# Fitting a nanobody to a Clostridium DUF2922 protein

The target is a DUF2922 domain-containing protein from Clostridium, and the binder is a 118-residue nanobody.

Target sequence: MKYSLILTFLTSNGERSTLTIADVRSDISPEEVAEVVAVILSENIFTTKNGDLTSFKSARFDERRSTTLEVPV

Starting nanobody: EVQLVESGGGLVQPGGSLTLSCAASGFTGRIFVMAWYRQAPGKKRELVAGVQTDGTTNYMDSVKGRFTISRDNAKNSVYLQMNSLRAEDTAVYYCAALGLGRPARMYWGQGTLVTVSS

The two are predicted to dock like this:
């Protein structure tokens, strides 16, 4: 199981921007996510062609599972 | 304890080059982003460049094409290759890291001075 945190922000010109944090803990809490979001916004860590990130819109948690198929030959 | 240690600053003539290095230690979680910021006297600290764990980079407009950021995830180290330096690049350069521990937070080095002067 691999878990990714997908964060969506609004830029200064009103466009959406998404950031993906790969390989996060499966038990990451909403409070921990809020801490990451706050740092990203307050430190202006990312710049985009549409301006700086100005507000947070949403987060989602993606899980990826892979299963090997045994194919009879 | 978390520490970020910068090196490579100094005096250089306009058009010259420098490479800054930063080594991170003491992190208990993943480092999502490593970055370089700079602050000139009397100015706000500004992002110069950042690099994510997957190698995705971002740069401020004034340094694009002149500066290259890179990281070595195994060593938790980040580098800034600065070429075609200009007087306006003179600043204290700070290494920074966004750690995903508890709490998630930004960590900062003490800074290394870069002076571009003829």
């Amino acid at each position: 199981m691999k878990y990714s945190l997908i964060l969506t922000f609004l830029t200064s010109n009103g466009e959406r921007s998404t950031l993906t944090i790969a390989d996060v803990r499966s038990d990451i809490s909403p409070e921990e996510v809020a801490e990451v979001v706050a740092v990203i916004l307050s430190e202006n860590i990312f710049t985009t062609k549409n301006g700086d990130l100005t507000s947070f819109k949403s987060a989602r948690f993606d899980e990826r599972r892979s299963t090997t198929l045994e194919v009879p030959v | 304890e978390v520490q970020l240690v910068e090196s490579g600053g100094g005096l250089v003539q306009p058009g010259g080059s420098l490479t800054l290095s930063c080594a991170a230690s003491g992190f208990t979680g993943r480092i999502f982003v490593m970055a370089w910021y700079r602050q000139a006297p009397g100015k706000k600290r500004e992002l110069v460049a950042g690099v994510q764990t997957d190698g995705t980079t971002n740069y401020m407009d004034s340094v694009k094409g002149r500066f290259t950021i890179s990281r070595d995830n195994a060593k938790n180290s980040v580098y800034l290759q600065m070429n075609s330096l200009r007087a306006e690049d003179t600043a204290v350069y700070y290494c920074a890291a966004l750690g995903l521990g508890r709490p998630a937070r930004m960590y900062w080095g003490q800074g290394t001075l870069v002076t571009v002067s003829s």

The site on the target spans a helix bearing E32, E35, V36, V39, I40 and E43, the following loop with I45 and F46, and a strand and loop running from L19 to I28. Numbering is sequential along each chain, not by an antibody scheme. All structures and outcomes here are computed predictions about the interface, not measurements.

## CDR1 and the other binding loops

Is the nanobody predicted to bind better with R30N? No, about the same. Binder R30, in CDR1, only grazes target A22 and D23. Asparagine forms a hydrogen bond to the backbone of D23, but this brings no clear advantage, and the starting design stays.

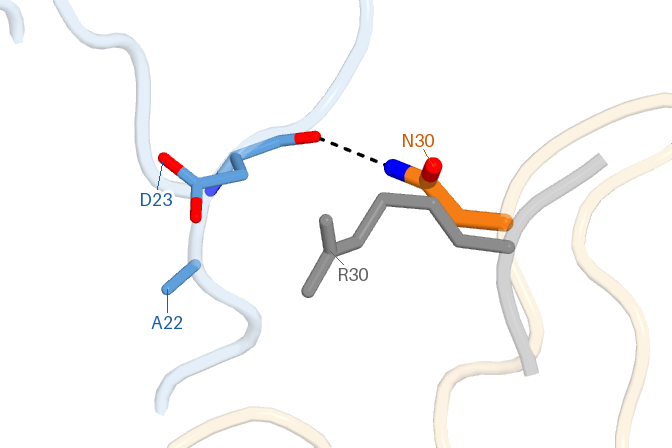
R30N beside target A22 and D23, with the old side chain in gray, the new one in orange and target residues in blue. Throughout, dashed lines are the polar contacts of just the one model drawn; some don't hold up in repeat predictions, and the text doesn't count them.

For predicted binding, is F32M/A104Y an upgrade or a downgrade? Neither; it is a sideways move. In CDR1, methionine keeps the phenylalanine's contacts with target I21 and F46 and adds I40. In CDR3, tyrosine gives up alanine's backbone hydrogen bond to target E35, but packs against E32 and hydrogen bonds to it. Gains and losses may cancel, and neither replacement is kept.

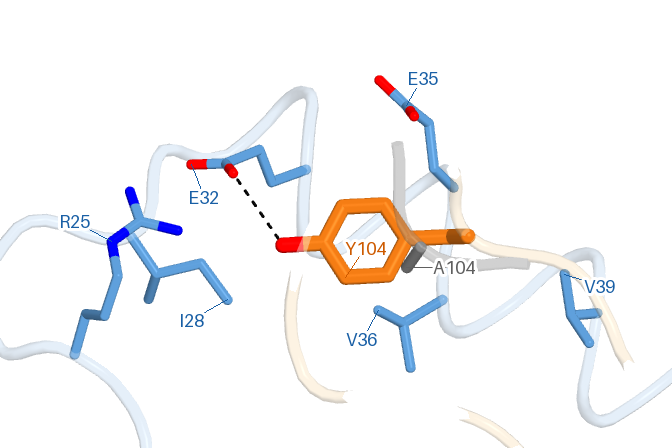
A104Y with target E32, E35, V36 and their neighbors.

How should Y59W rank against the best design so far in modelled binding? Level with it. Binder Y59, in CDR2, only brushes target T47, and tryptophan makes no lasting contact, so the position is probably too peripheral for this replacement to matter. Tyrosine stays.

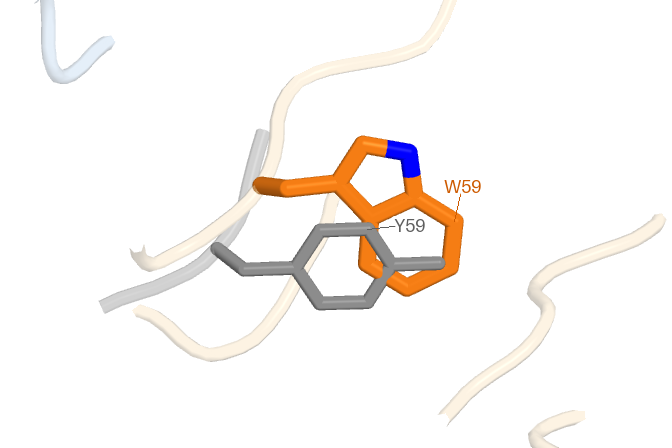
Y59W, with no target residue near enough to be drawn.

## CDR3, the target helix and the adjoining loops

Is binding expected to improve with R30N/M106G? No, it is worse, and the pair is dropped. The variant cannot be placed reliably on the target, so its contacts are unknown. Because R30N alone changes little, suspicion falls on M106G. Binder M106, in CDR3, lies against target E43 and I45, and glycine has no side chain to fill that space.

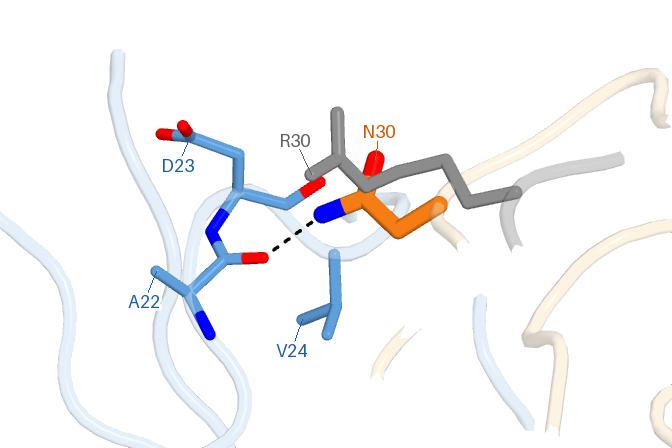
R30N near target A22, D23 and V24.

Is L98F an upgrade or a downgrade for modelled binding? An upgrade. Leucine at this CDR3 position packs against target V39 alone, whereas phenylalanine reaches V36, V39, I40 and I45. The larger ring appears to cover this hydrophobic patch more fully, even though binder L47 loses its contact with target I45. L98F is carried forward.

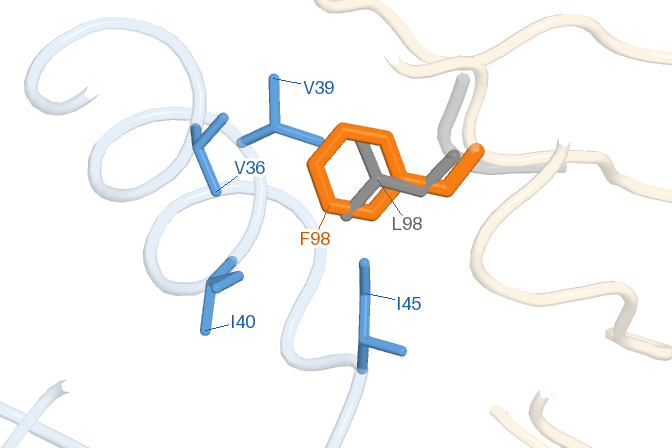
L98F among target V36, V39, I40 and I45.

Where does N58I/R102E rank in predicted binding against the best design so far? Below it, so neither replacement is kept. No dependable bound arrangement emerges, leaving only the old contacts as clues. Isoleucine lacks the amide with which binder N58, in CDR2, can hydrogen bond to the backbone of target I45. In CDR3, glutamate would put a negative charge where R102 forms a salt bridge with target E32. Either could account for the loss.

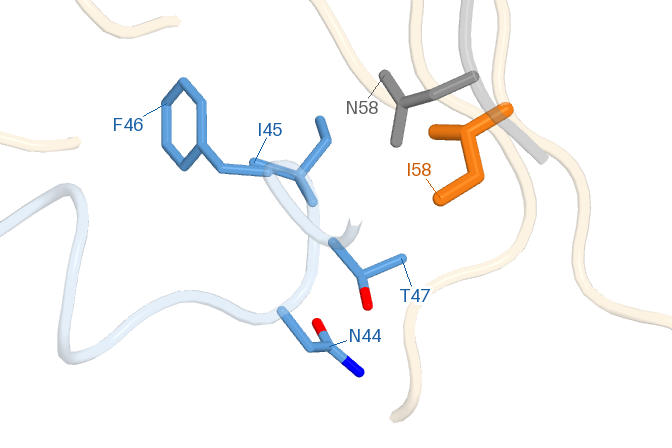
N58I beside target N44, I45, F46 and T47.

Does P103H give better predicted binding? No, about the same. The CDR3 proline skims target E35, while histidine packs against it and adds a hydrogen bond. Binder R102 meanwhile loses its salt bridge with target E32, which may offset the gain. Proline is retained.

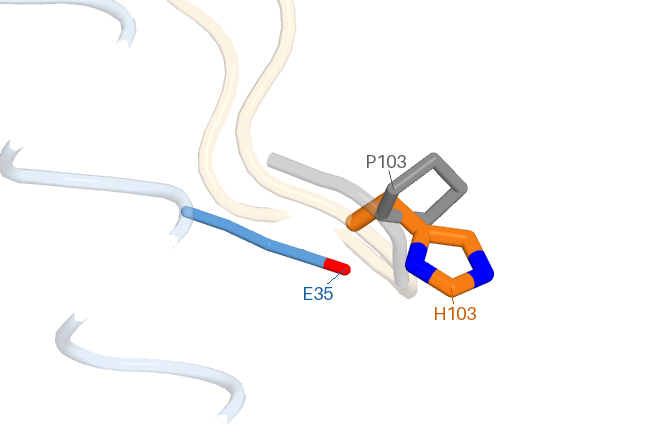
P103H next to target E35.

For computed binding, is R30M/A104I a step up or down? A step up. Binder A104 touches target V36 and makes a backbone hydrogen bond to E35; isoleucine instead packs across E32, E35 and V36, plausibly using the carbon stems of the glutamates. At binder position 30, a hydrogen bond to the backbone of target A22 gives way to light contact along I21 to V24. Binder L47 also regains target I45. This round cannot divide the credit, and both replacements go forward.

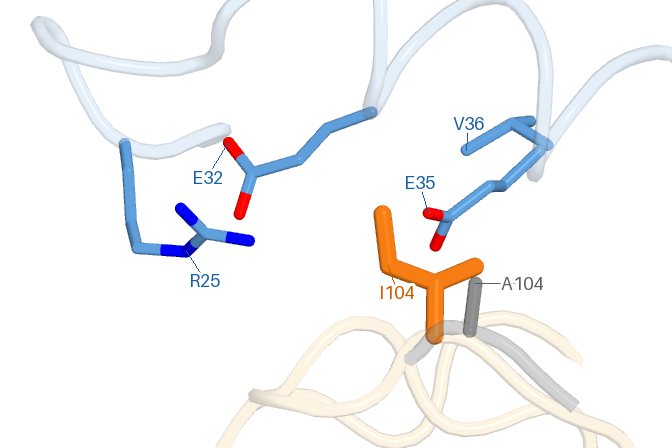
A104I with target R25, E32, E35 and V36.

How should R102V/M106L rank against the best design so far in predicted binding? Far below it. Binder R102 now forms salt bridges with target D27 and E32 and lies against R25 despite their like charges, whereas valine makes no steady contact. Leucine at binder position 106 keeps target E43 but loses I45. The backbone hydrogen bond from binder L100 to target R25 also disappears. Lost charge pairing and lost packing may both contribute, and the pair is discarded.

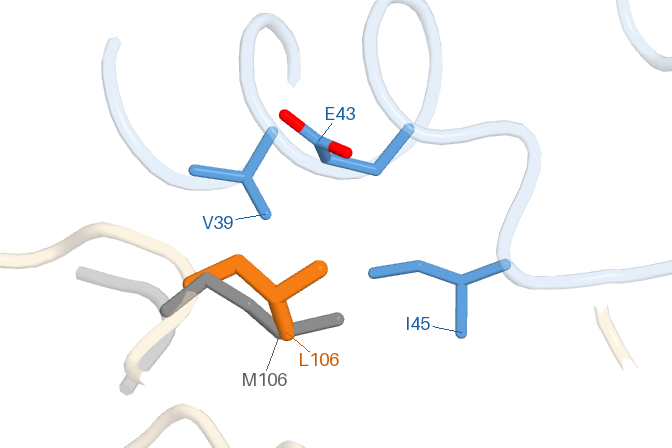
M106L beside target V39, E43 and I45.

## Between the target strand and helix

Is the nanobody expected to bind better with M30I? No, worse. Methionine lightly touches target I21 through V24, while isoleucine brushes only A22 and D23. A flexible, unbranched chain may follow this edge more easily, but such faint contacts do not fully explain the result. Binder M30 stays.

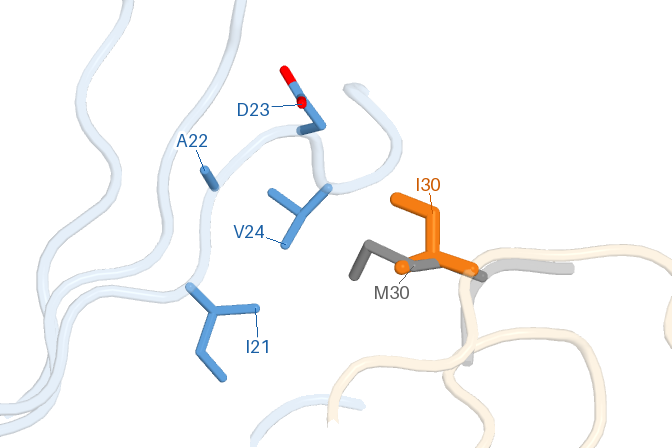
M30I along target I21, A22, D23 and V24.

Is F32L/F98I an upgrade or a downgrade in predicted binding? A large downgrade. At binder position 32, leucine keeps target I21 and picks up V36 but loses L19 and F46. At binder position 98, isoleucine keeps target V36 and V39 but loses I40 and I45. Binder N58 loses its hydrogen bond too. The smaller side chains seem unable to span the surface the rings cover, and both phenylalanines remain.

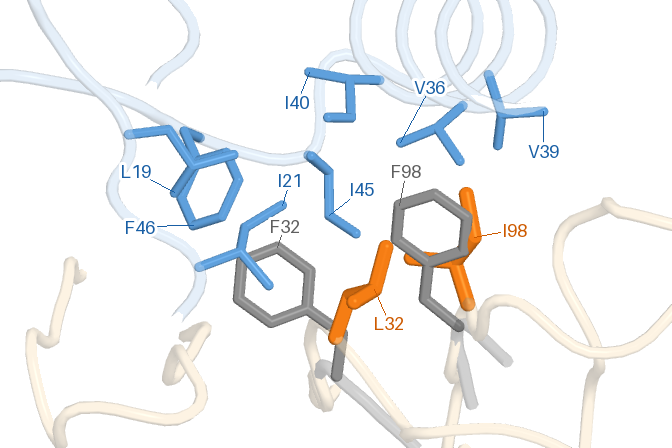
F32L and F98I among target L19, I21, V36, V39, I40, I45 and F46.

Where does F32T/I104F stand against the best design so far in modelled binding? Far below it, and it is set aside. The prediction yields no trustworthy placement. Small, polar threonine probably cannot replace the packing of binder F32 on target L19, I21 and F46. A ring might also fit the helix less well than binder I104, although tyrosine is tolerated there in the F32M/A104Y round, so bulk alone is a doubtful explanation.

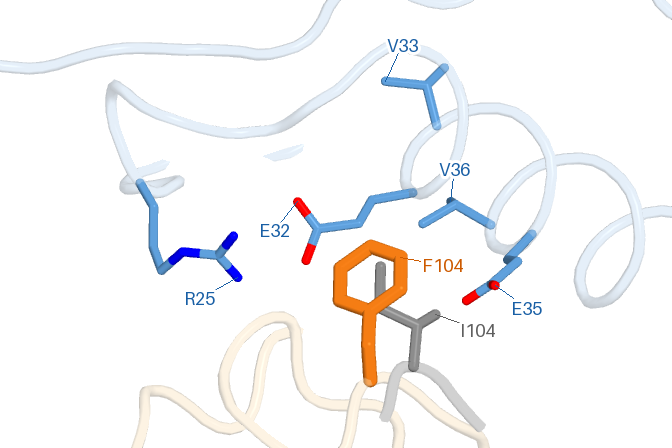
I104F with target R25, E32, V33, E35 and V36.

Does M30E/I104H improve predicted binding? No, it is far worse. Glutamate replaces a neutral, lightly touching side chain with a negative charge near target D23, which suggests repulsion. Histidine keeps isoleucine's packing partners and adds a hydrogen bond to target E32, but binder F98 loses target I40. The two effects cannot be separated, and neither replacement is kept.

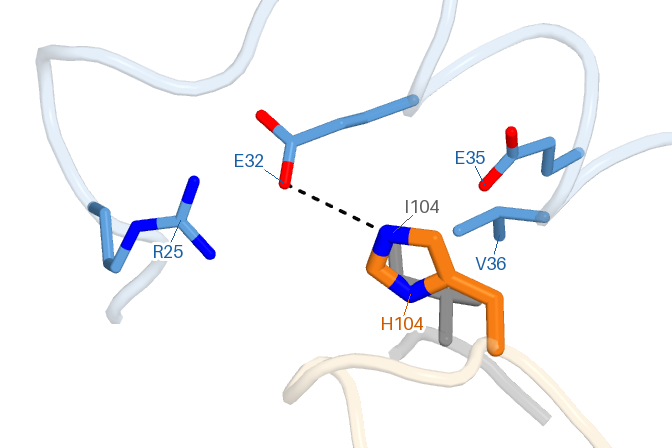
I104H near target R25, E32, E35 and V36.

For expected binding, is L100D an upgrade or a downgrade? A downgrade. Binder L100, in CDR3, rests on target I21 and makes a backbone hydrogen bond to R25. Aspartate trades these for packing and a salt bridge with R25, while sitting close to the target's negative E32. That repulsion and the lost hydrophobic contact probably outweigh the new pairing. Binder F32 also loses target L19 and F46. Leucine stays.

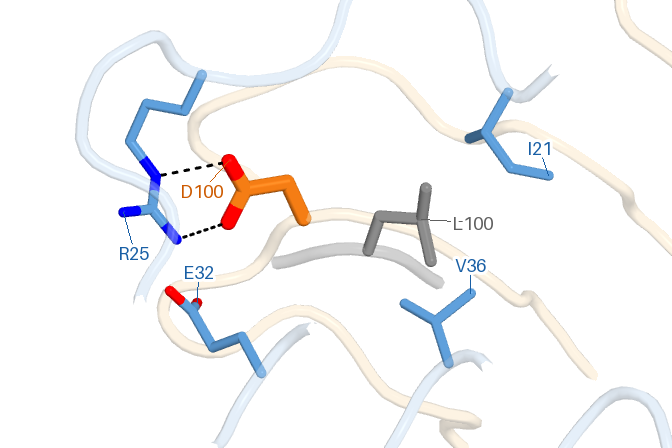
L100D among target I21, R25, E32 and V36.

## Around target F46 and along CDR3

How should Q52R/G99Y rank against the best design so far in predicted binding? Above it, and both replacements are carried forward. In CDR2, arginine packs against target F46 just as glutamine does. In CDR3, neither glycine nor tyrosine holds a steady contact, though binder M106 gains target V39. Tyrosine might restrict the loop's flexibility, but the contacts leave the gain largely unexplained.

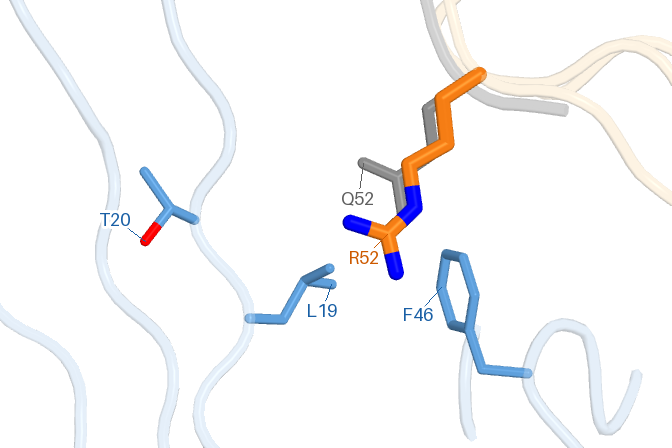
Q52R with target L19, T20 and F46.

Is the nanobody predicted to bind better with F32M/I104V? No, worse, so the pair is not adopted. Methionine still meets target L19, I21 and F46, and valine still meets E32, E35 and V36. The unchanged partners do not explain the drop, although smaller side chains may fill the same spaces less snugly.

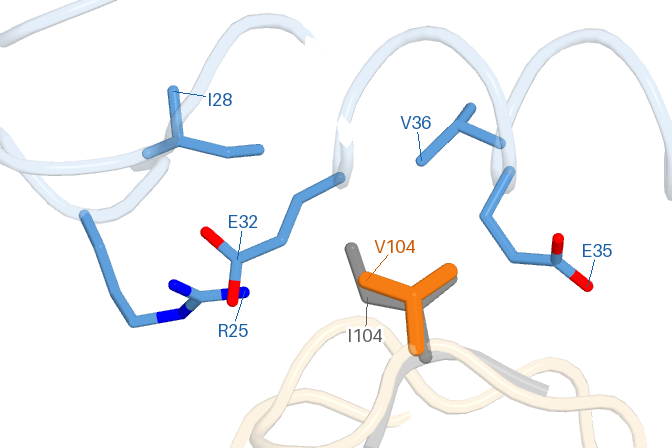
I104V beside target R25, I28, E32, E35 and V36.

## The interface as a whole

The best design overall carries R30M/Q52R/L98F/G99Y/A104I. It ranks far above the start in predicted binding, and its interface is modelled with confidence.

Final nanobody: EVQLVESGGGLVQPGGSLTLSCAASGFTGMIFVMAWYRQAPGKKRELVAGVRTDGTTNYMDSVKGRFTISRDNAKNSVYLQMNSLRAEDTAVYYCAAFYLGRPIRMYWGQGTLVTVSS

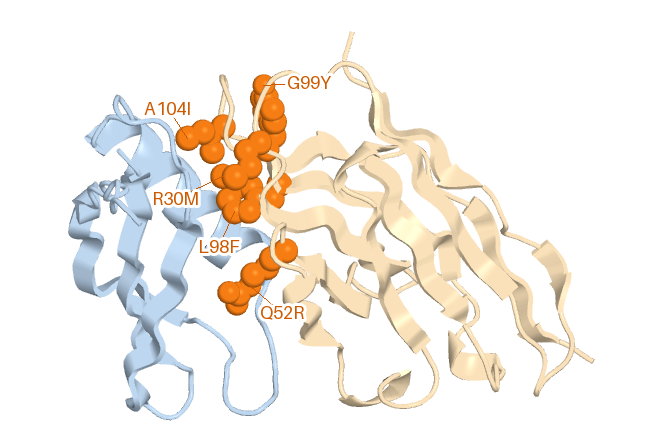
The whole final complex, with the target in pale blue, the binder in pale orange and side chains that differ from the start as orange spheres.

The predictions favor broad hydrophobic coverage. The clearest case is binder F98, whose ring covers target V36, V39, I40 and I45. Binder F32 spans target L19, I21 and F46, binder I104 lies along the helix, and binder M106 reaches target V39, E43 and I45, though support for these choices comes from paired replacements. Binder R52 and Y99 are likewise favored only as a pair, while at binder position 30 methionine does better than isoleucine.

Around this core, the favored design keeps binder R102 paired with target D27 and E32, framework R45 paired with target E43, and binder N58 hydrogen bonded to the backbone of target I45. The predictions argue against shrinking the main hydrophobic side chains, placing acidic residues near target D23 or E32, or counting on an extra hydrogen bond at the rim. They favor side chains that fill the nonpolar surface while leaving the existing salt bridges intact.